Sequence edits at the interface of a nanobody with an acyl-CoA thioesterase

The starting design was a 116-residue nanobody (VHH) modelled against the Tol-pal system-associated acyl-CoA thioesterase from Acidithiobacillales, where it sat across a surface of helices, strands and a loop. All structures and outcomes described here were predicted computationally, and none was tested experimentally.

Target sequence: MPVDASVSRFQIRVYYEDTDHGGVVYHANYLRFMERARTEMLRERGYELDVLEQDAGIIFVVRRARLDFRAPARFNDLLLVETRIVSKSPVRMGFQQIVSVGDRTLCSGEVEVVCLDAAGFRPHVIPAALLQAIPLSVQP

Starting nanobody: QLQLVESGGGLVQAGGSLRLSCTASGSTYNMGWFRQGPGKEREFVAVIRKSDGSTYYVDSVKGRFTISRDNAKNTLYLQMNSLKSEDTAVYYCAAISRELGMMLYWGKGTRVTVSS

Here is the predicted structure of the unmutated complex.
């Protein structure tokens, strides 16, 4: 069966380096987990970020992120990051990303990513094949 | 959260030189300079890539400005030579933080005024 093109699921184990003195994941580290998940979403569809930068001269950066923290992640939790594209334009992709343990949502995020010319920091058109490889998701 | 602190701005005579610095509070990927002149939109000036050190400049500053970075000091520089009144602007440092999920960060800016 082909991979569901509208959604990606990626597991991350929490290690001590991810946690603060209080034993919970630093809030900023959820951005790192979400970035890994977006990277793997593209990889699953045949697109590697280093190849895109080298061959097409483009990079993806987060322009805006809004995170809602519901409950802490702790050492040794096995997190699931569910990633969906909920909006697209020629130069931007809007992601909804949900971090959970089991059935419990820990963090949800709206993350807007922009495609840039790596040399000039200017908006660059996303390759059409890449954009088509990840169709918009309708939330279940 | 990544912080970027610019310094080195000031008043300088046309034809003169200035060197801007931008110190980052953490690890960065690509870094660059932008500027905003009076009544104008913010515009790209220069960028330096982390991966290979390659540089790119807007045409209006080629040959006059040089971007560089010192990775040990987490510091970005802009050497500005042969300054013109058109270079008067607030100069902003920009950086991508790979440690924080490929986030784009901006400094608060440093003012450069070129008098005739």
């Amino acid at each position: 069966m082909p991979v569901d093109a509208s959604v990606s699921r990626f597991q991350i184990r929490v290690y001590y380096e991810d946690t603060d003195h209080g034993g919970v994941v630093y809030h900023a580290n959820y951005l790192r987990f979400m970035e890994r998940a977006r990277t793997e979403m593209l990889r699953e569809r045949g697109y590697e970020l280093d190849v895109l930068e080298q061959d097409a001269g483009i990079i993806f950066v987060v322009r805006r992120a809004r995170l809602d923290f519901r409950a802490p992640a702790r050492f040794n939790d096995l997190l699931l990051v569910e990633t969906r594209i909920v909006s697209k334009s020629p130069v931007r992709m809007g992601f909804q990303q949900i971090v959970s343990v089991g059935d419990r949502t820990l963090c949800s995020g709206e993350v807007e990513v922009v495609c840039l010319d790596a040399a000039g920091f200017r908006p660059h058109v996303i390759p059409a094949a890449l954009l088509q490889a990840i169709p918009l998701s309708v939330q279940p | 959260q990544l912080q970027l602190v610019e310094s080195g701005g000031g008043l300088v005579q046309a034809g003169g030189s200035l060197r801007l610095s931008c110190t980052a509070s953490g690890s960065t990927y690509n870094m660059g300079w932008f500027r905003q002149g009076p009544g104008k939109e913010r515009e790209f000036v220069a960028v330096i890539r982390k991966s290979d050190g390659s540089t790119y400049y807007v045409d209006s500053v080629k040959g006059r400005f040089t971007i560089s970075r010192d990775n040990a000091k987490n510091t970005l520089y802009l050497q500005m030579n042969s300054l013109k009144s058109e270079d008067t602007a607030v100069y902003y440092c920009a950086a991508i933080s790979r440690e924080l999920g490929m986030m784009l960060y901006w400094g608060k800016g440093t003012r450069v005024t070129v008098s005739s």

Residues are numbered sequentially along each chain, not by an antibody scheme. The target's loop residue Phe121 was surrounded by binder Asn30, Phe34, Val47, Ala94, Ile96 and Leu104, while binder Phe44 and Tyr56 lay against the residues just before it. In the nanobody's CDR3 loop, Met102 made a backbone-to-backbone hydrogen bond with target strand residue Val62, on which binder Met103 also rested. Further hydrogen bonds reached helical residues, joining binder Tyr29 to target Glu53 and the backbone of binder Glu99 to target Arg32.

1. Tyr29→His/Met103→Trp ranked far worse than the starting design. The variant could not be placed reliably, so its contacts were unknown. The shorter histidine may have failed to reach target Glu53, or the bulky tryptophan may have crowded target Val62, but the two effects could not be separated.

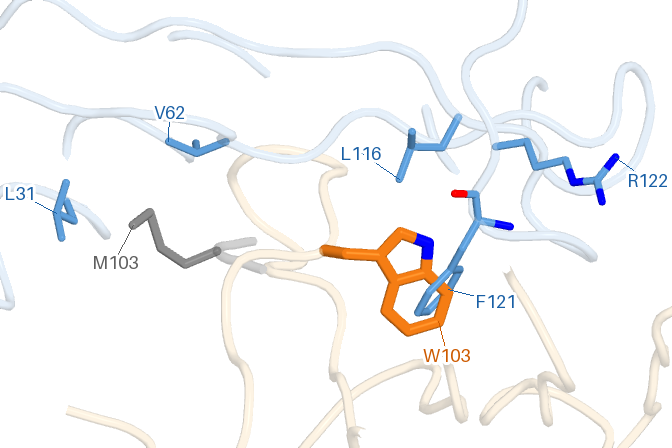
Met103→Trp, with the variant overlaid on the earlier pose near target Leu31, Val62 and Phe121, showing the old side chain in gray, the new in orange and target residues in blue. Only one of the repeated predictions is pictured each time, with dashes for its possible hydrogen bonds; the text follows the consensus of the predictions, so the two can differ.

2. Tyr56→Phe/Gly101→Ala left the ranking essentially unchanged and was not retained. Binder Tyr56 had rested against target Ala119 and Gly120, whereas phenylalanine only grazed Ala119. Binder Gly101 had lightly brushed target Leu31, Arg32, Glu35, Arg38 and Val62, and alanine made firmer contact with Glu35. A small loss and a small gain may have cancelled.

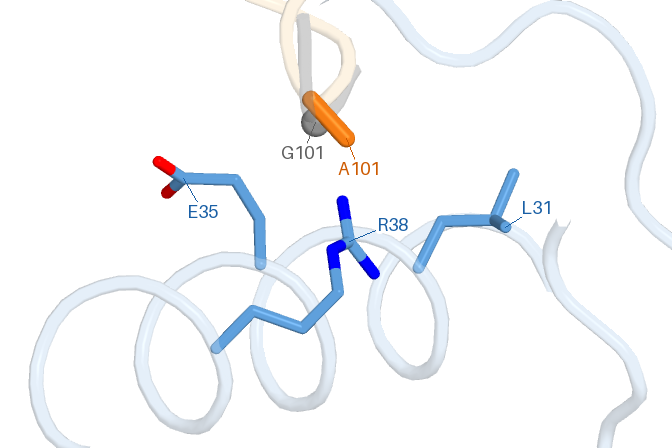
Gly101→Ala beside target Leu31, Glu35 and Arg38.

3. For Tyr29→Arg/Met31→Gly, the predicted effect was negative. The original tyrosine had hydrogen-bonded to target Glu53, and the methionine had only skimmed target Phe121. No dependable pose emerged to show whether arginine paired with the glutamate. Glycine might also have loosened the nanobody's own packing.

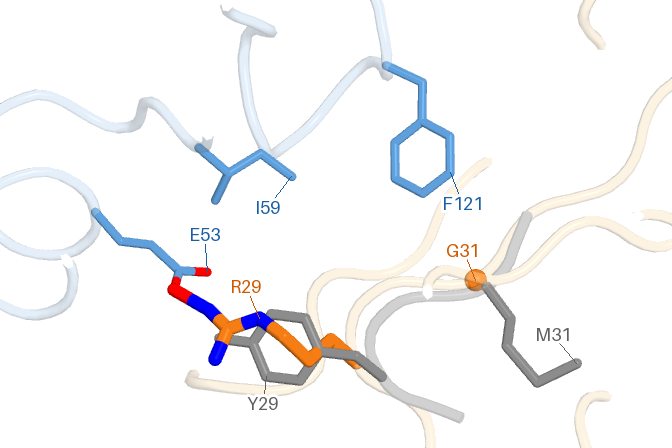
Tyr29→Arg/Met31→Gly with target Glu53, Ile59 and Phe121.

4. Gly101→Tyr was computed to be unfavorable. The variant's placement was uncertain, but the glycine had lain close to both a target helix and the strand carrying Val62, probably leaving too little room for an aromatic ring.

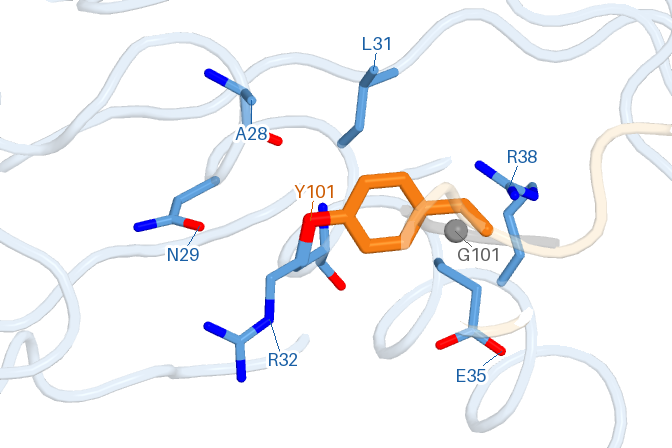
Gly101→Tyr among target Leu31, Arg32, Glu35 and Arg38.

5. Gly101→Lys was predicted to impair binding severely. Although target Glu35 offered a possible charge partner, no credible complex resulted. A long, charged side chain may have been hard to bury in this confined space, particularly near target Arg32 and Arg38.

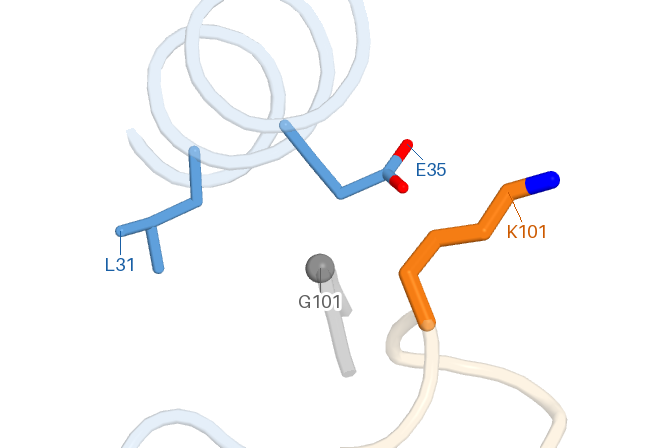
Gly101→Lys next to target Leu31 and Glu35.

6. With Thr28→Val/Ile96→Arg, the modelled interface deteriorated sharply, and the pose became unreliable. Binder Thr28 had made no consistent target contact, whereas Ile96 had lain against target Val61 and Phe121. Placing a charge in that hydrophobic cluster was the likelier cause, though neither edit was tested alone.

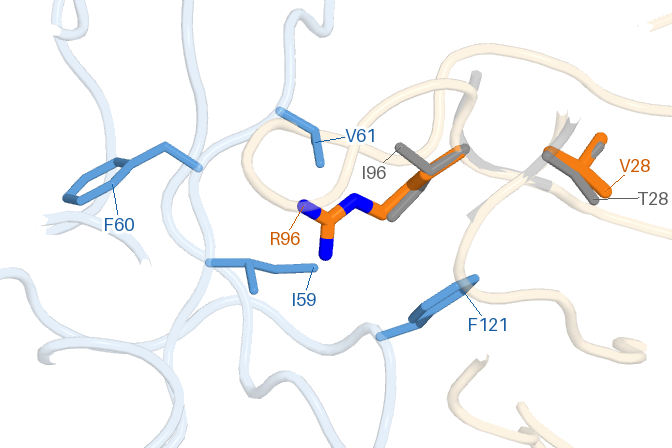
Thr28→Val/Ile96→Arg superimposed on the earlier pose, with target Ile59, Phe60, Val61 and Phe121.

7. Gly101→Val ranked better and became the running best. Where glycine had made only glancing contacts, valine settled against target Leu31 and Val62. Elsewhere, binder Asn30 gained a hydrogen bond to target Glu53, binder Arg49 gained one to that residue's backbone, and binder Phe34 met target Gly120. A compact, branched hydrophobic group apparently filled a space for which glycine and alanine were too small, and tyrosine and lysine too large.

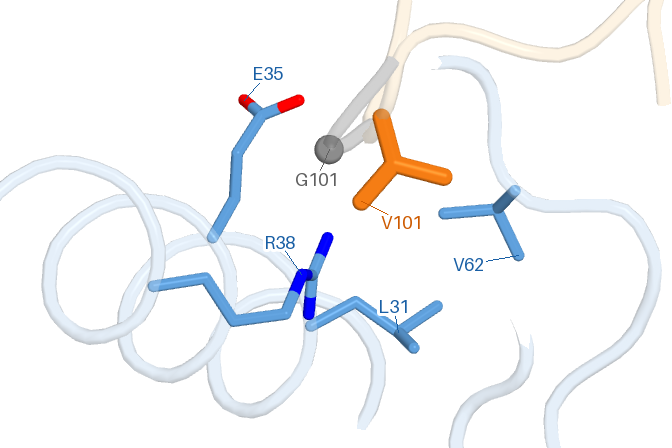
Gly101→Val with target Leu31, Glu35, Arg38 and Val62.

8. The predicted effect of Val47→Ile/Glu99→Pro was strongly negative. In the running best, binder Val47 touched target Ala119 and Phe121, and the backbone of binder Glu99 hydrogen-bonded to target Arg32. The variant had no trustworthy pose. Isoleucine may have crowded the target loop, or proline may have distorted CDR3.

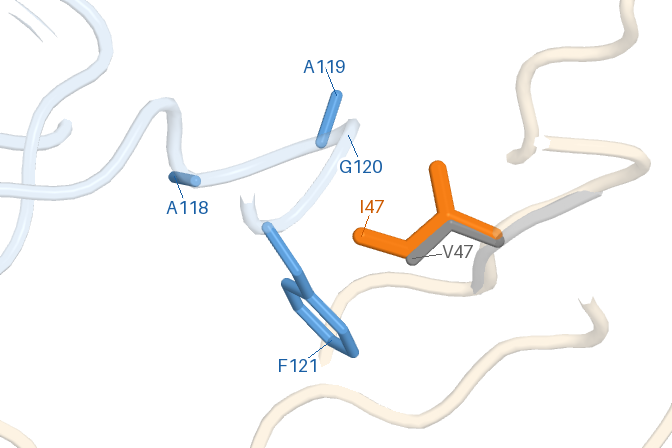
Val47→Ile overlaid on the earlier pose, beside target Ala118, Ala119, Gly120 and Phe121.

9. With Glu99→Tyr/Leu100→Pro, the modelled interface improved greatly, and both edits joined Val101 in the running best. Tyrosine lay against target Arg32, replacing the earlier backbone hydrogen bond, while proline kept leucine's contacts with target Ala28 and Leu31. An aromatic ring can pack well against arginine, and proline may have stiffened the loop in a suitable shape. The gain could be assigned only to the pair.

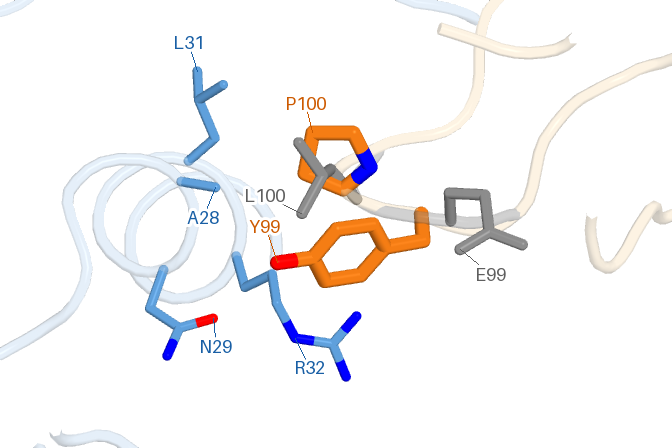
Glu99→Tyr/Leu100→Pro with target Ala28, Asn29, Leu31 and Arg32.

10. Val101→Gly ranked far worse than the running best. Valine had by then been in contact with target Leu31, Glu35 and Val62, and without it the nanobody could not be positioned with confidence. This reversal supported the inference that filling the space mattered, even with Tyr99 and Pro100 in the binder.

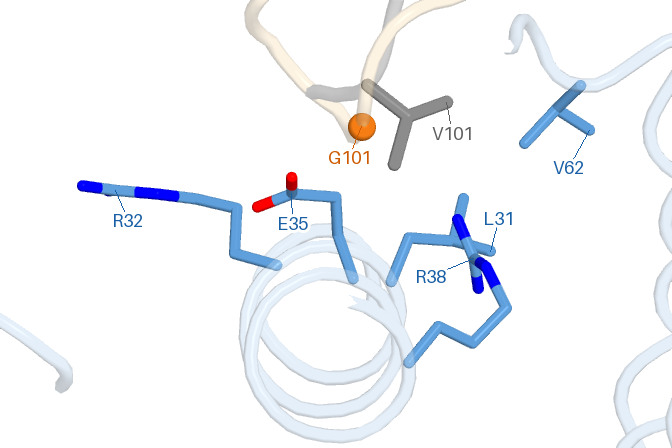
Val101→Gly among target Leu31, Arg32, Glu35, Arg38 and Val62.

11. Arg49→Gly was computed to be highly unfavorable. Arginine had formed both a salt bridge with target Glu53 and a hydrogen bond to its backbone, whereas glycine made no lasting contact. The binder also lost the hydrogen bond from its Asn30 to target Glu53, and its Phe34 and Phe44 parted from target Gly120 and Ala119, respectively. A new contact between binder Met102 and target Val61 did not compensate. The arginine therefore seemed to help hold the nanobody's orientation.

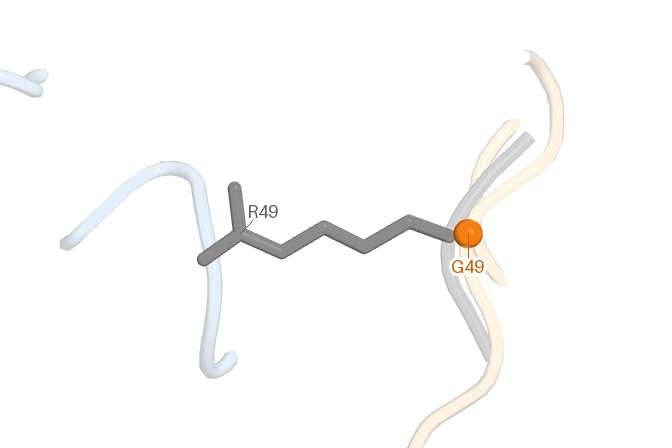
Arg49→Gly, with the earlier binder overlaid on the new pose and no target residue near enough to draw.

12. Tyr99→Glu/Met103→Gly was predicted to impair binding greatly. Glutamate did not maintain tyrosine's contact with target Arg32, and glycine merely brushed target Val61 and Val62, where methionine had pressed against Val62. Binder Arg49 gained contact with target Ala119, and the backbone of binder Pro100 hydrogen-bonded to target Arg32. However, binder Asn30, Phe34 and Phe44 lost the same contacts as in variant 11, suggesting a shift that either edit could have caused.

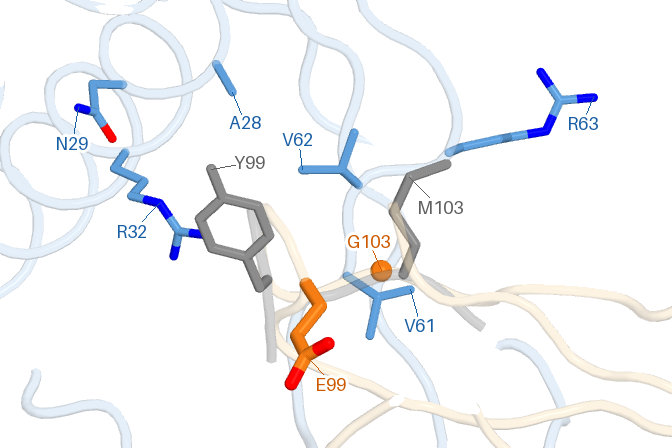
Tyr99→Glu/Met103→Gly with target Ala28, Arg32, Val61 and Val62.

13. Pro100→Ile/Met102→Asp had a large negative predicted effect and yielded no reliable complex. Proline had rested on target Ala28 and Leu31, and the methionine backbone had hydrogen-bonded to target Glu35 and Val62. Aspartate could in principle keep those bonds, but its charge may have been repelled by Glu35. Losing proline may also have relaxed the loop.

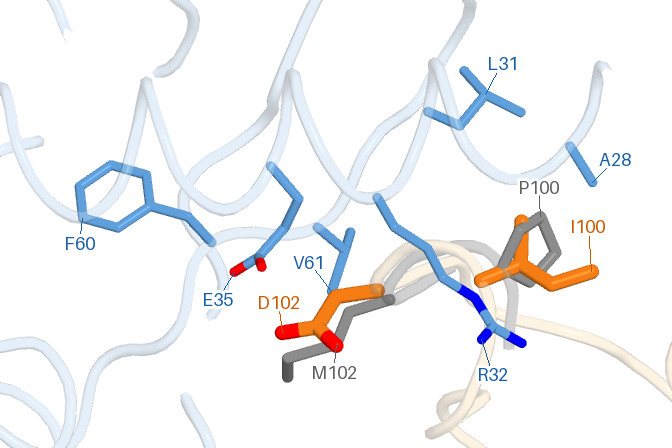
Pro100→Ile/Met102→Asp near target Ala28, Leu31, Glu35 and Val61.

14. Under Met102→Tyr/Leu104→Ala, the modelled interface deteriorated severely. Without a well-defined pose, the cause remained open. Tyrosine may have disturbed the backbone bonds to target Glu35 and Val62, while alanine probably removed much of leucine's contact with target Phe121.

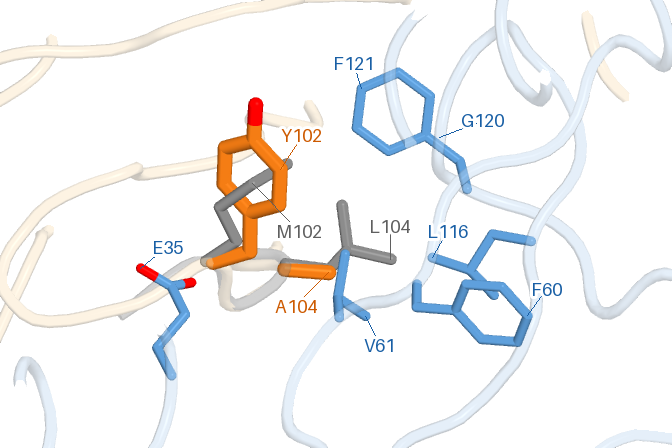
Met102→Tyr/Leu104→Ala with target Glu35, Phe60, Val61 and Phe121.

15. Tyr99→Lys ranked far worse. Tyrosine's contact with target Arg32 disappeared, lysine found no stable partner, and binder Asn30, Phe34 and Phe44 again lost the contacts described for variant 11. This single edit showed that the side chain at position 99 mattered, plausibly because an aromatic face suits the arginine whereas another positive charge repels it.

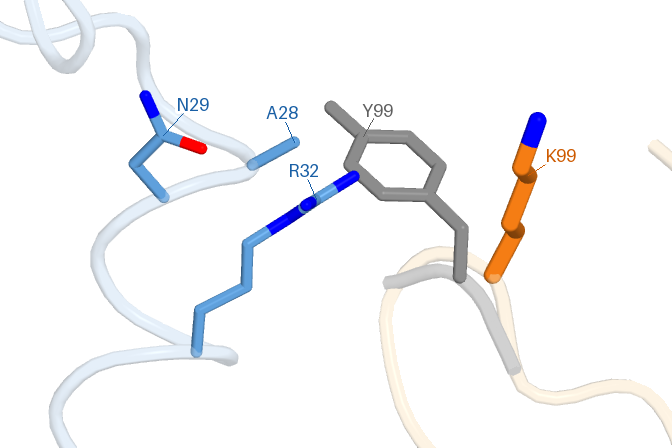
Tyr99→Lys beside target Ala28, Asn29 and Arg32.

The best design overall was variant 9, which carried Glu99→Tyr/Leu100→Pro/Gly101→Val relative to the start. It ranked far better than the starting design, and its interface was predicted with moderate confidence.

Final nanobody: QLQLVESGGGLVQAGGSLRLSCTASGSTYNMGWFRQGPGKEREFVAVIRKSDGSTYYVDSVKGRFTISRDNAKNTLYLQMNSLKSEDTAVYYCAAISRYPVMMLYWGKGTRVTVSS

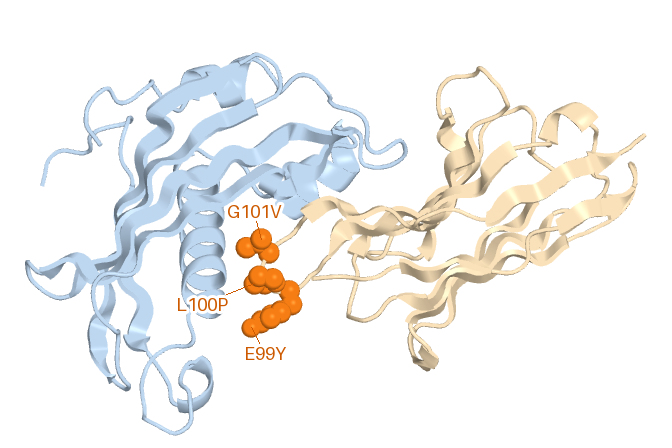
The whole final complex, with the target in pale blue, the binder in pale orange and the side chains that differ from the start as orange spheres.

Taken together, the predictions favored a binder that enclosed target Phe121 in a largely hydrophobic pocket, built around binder Phe34, Val47, Ala94, Ile96 and Leu104. Against the target's Ala28 to Glu35 helical stretch, they favored tyrosine at binder position 99 facing target Arg32, accompanied by proline at 100, whose separate contribution was untested. Binder position 101 was best served by a compact hydrophobic valine, reaching target Leu31 and Val62. The backbone of binder Met102 and the side chain of Met103 held the target strand, while binder Arg49, supported by Asn30, provided a polar anchor at target Glu53.

Single edits argued against glycine, tyrosine or lysine at binder position 101, lysine at 99, and removal of the arginine side chain at 49. Paired edits suggested, less securely, avoiding charge at binder positions 96 and 102, bulky rings at 102 and 103, and shortened side chains at 103 and 104.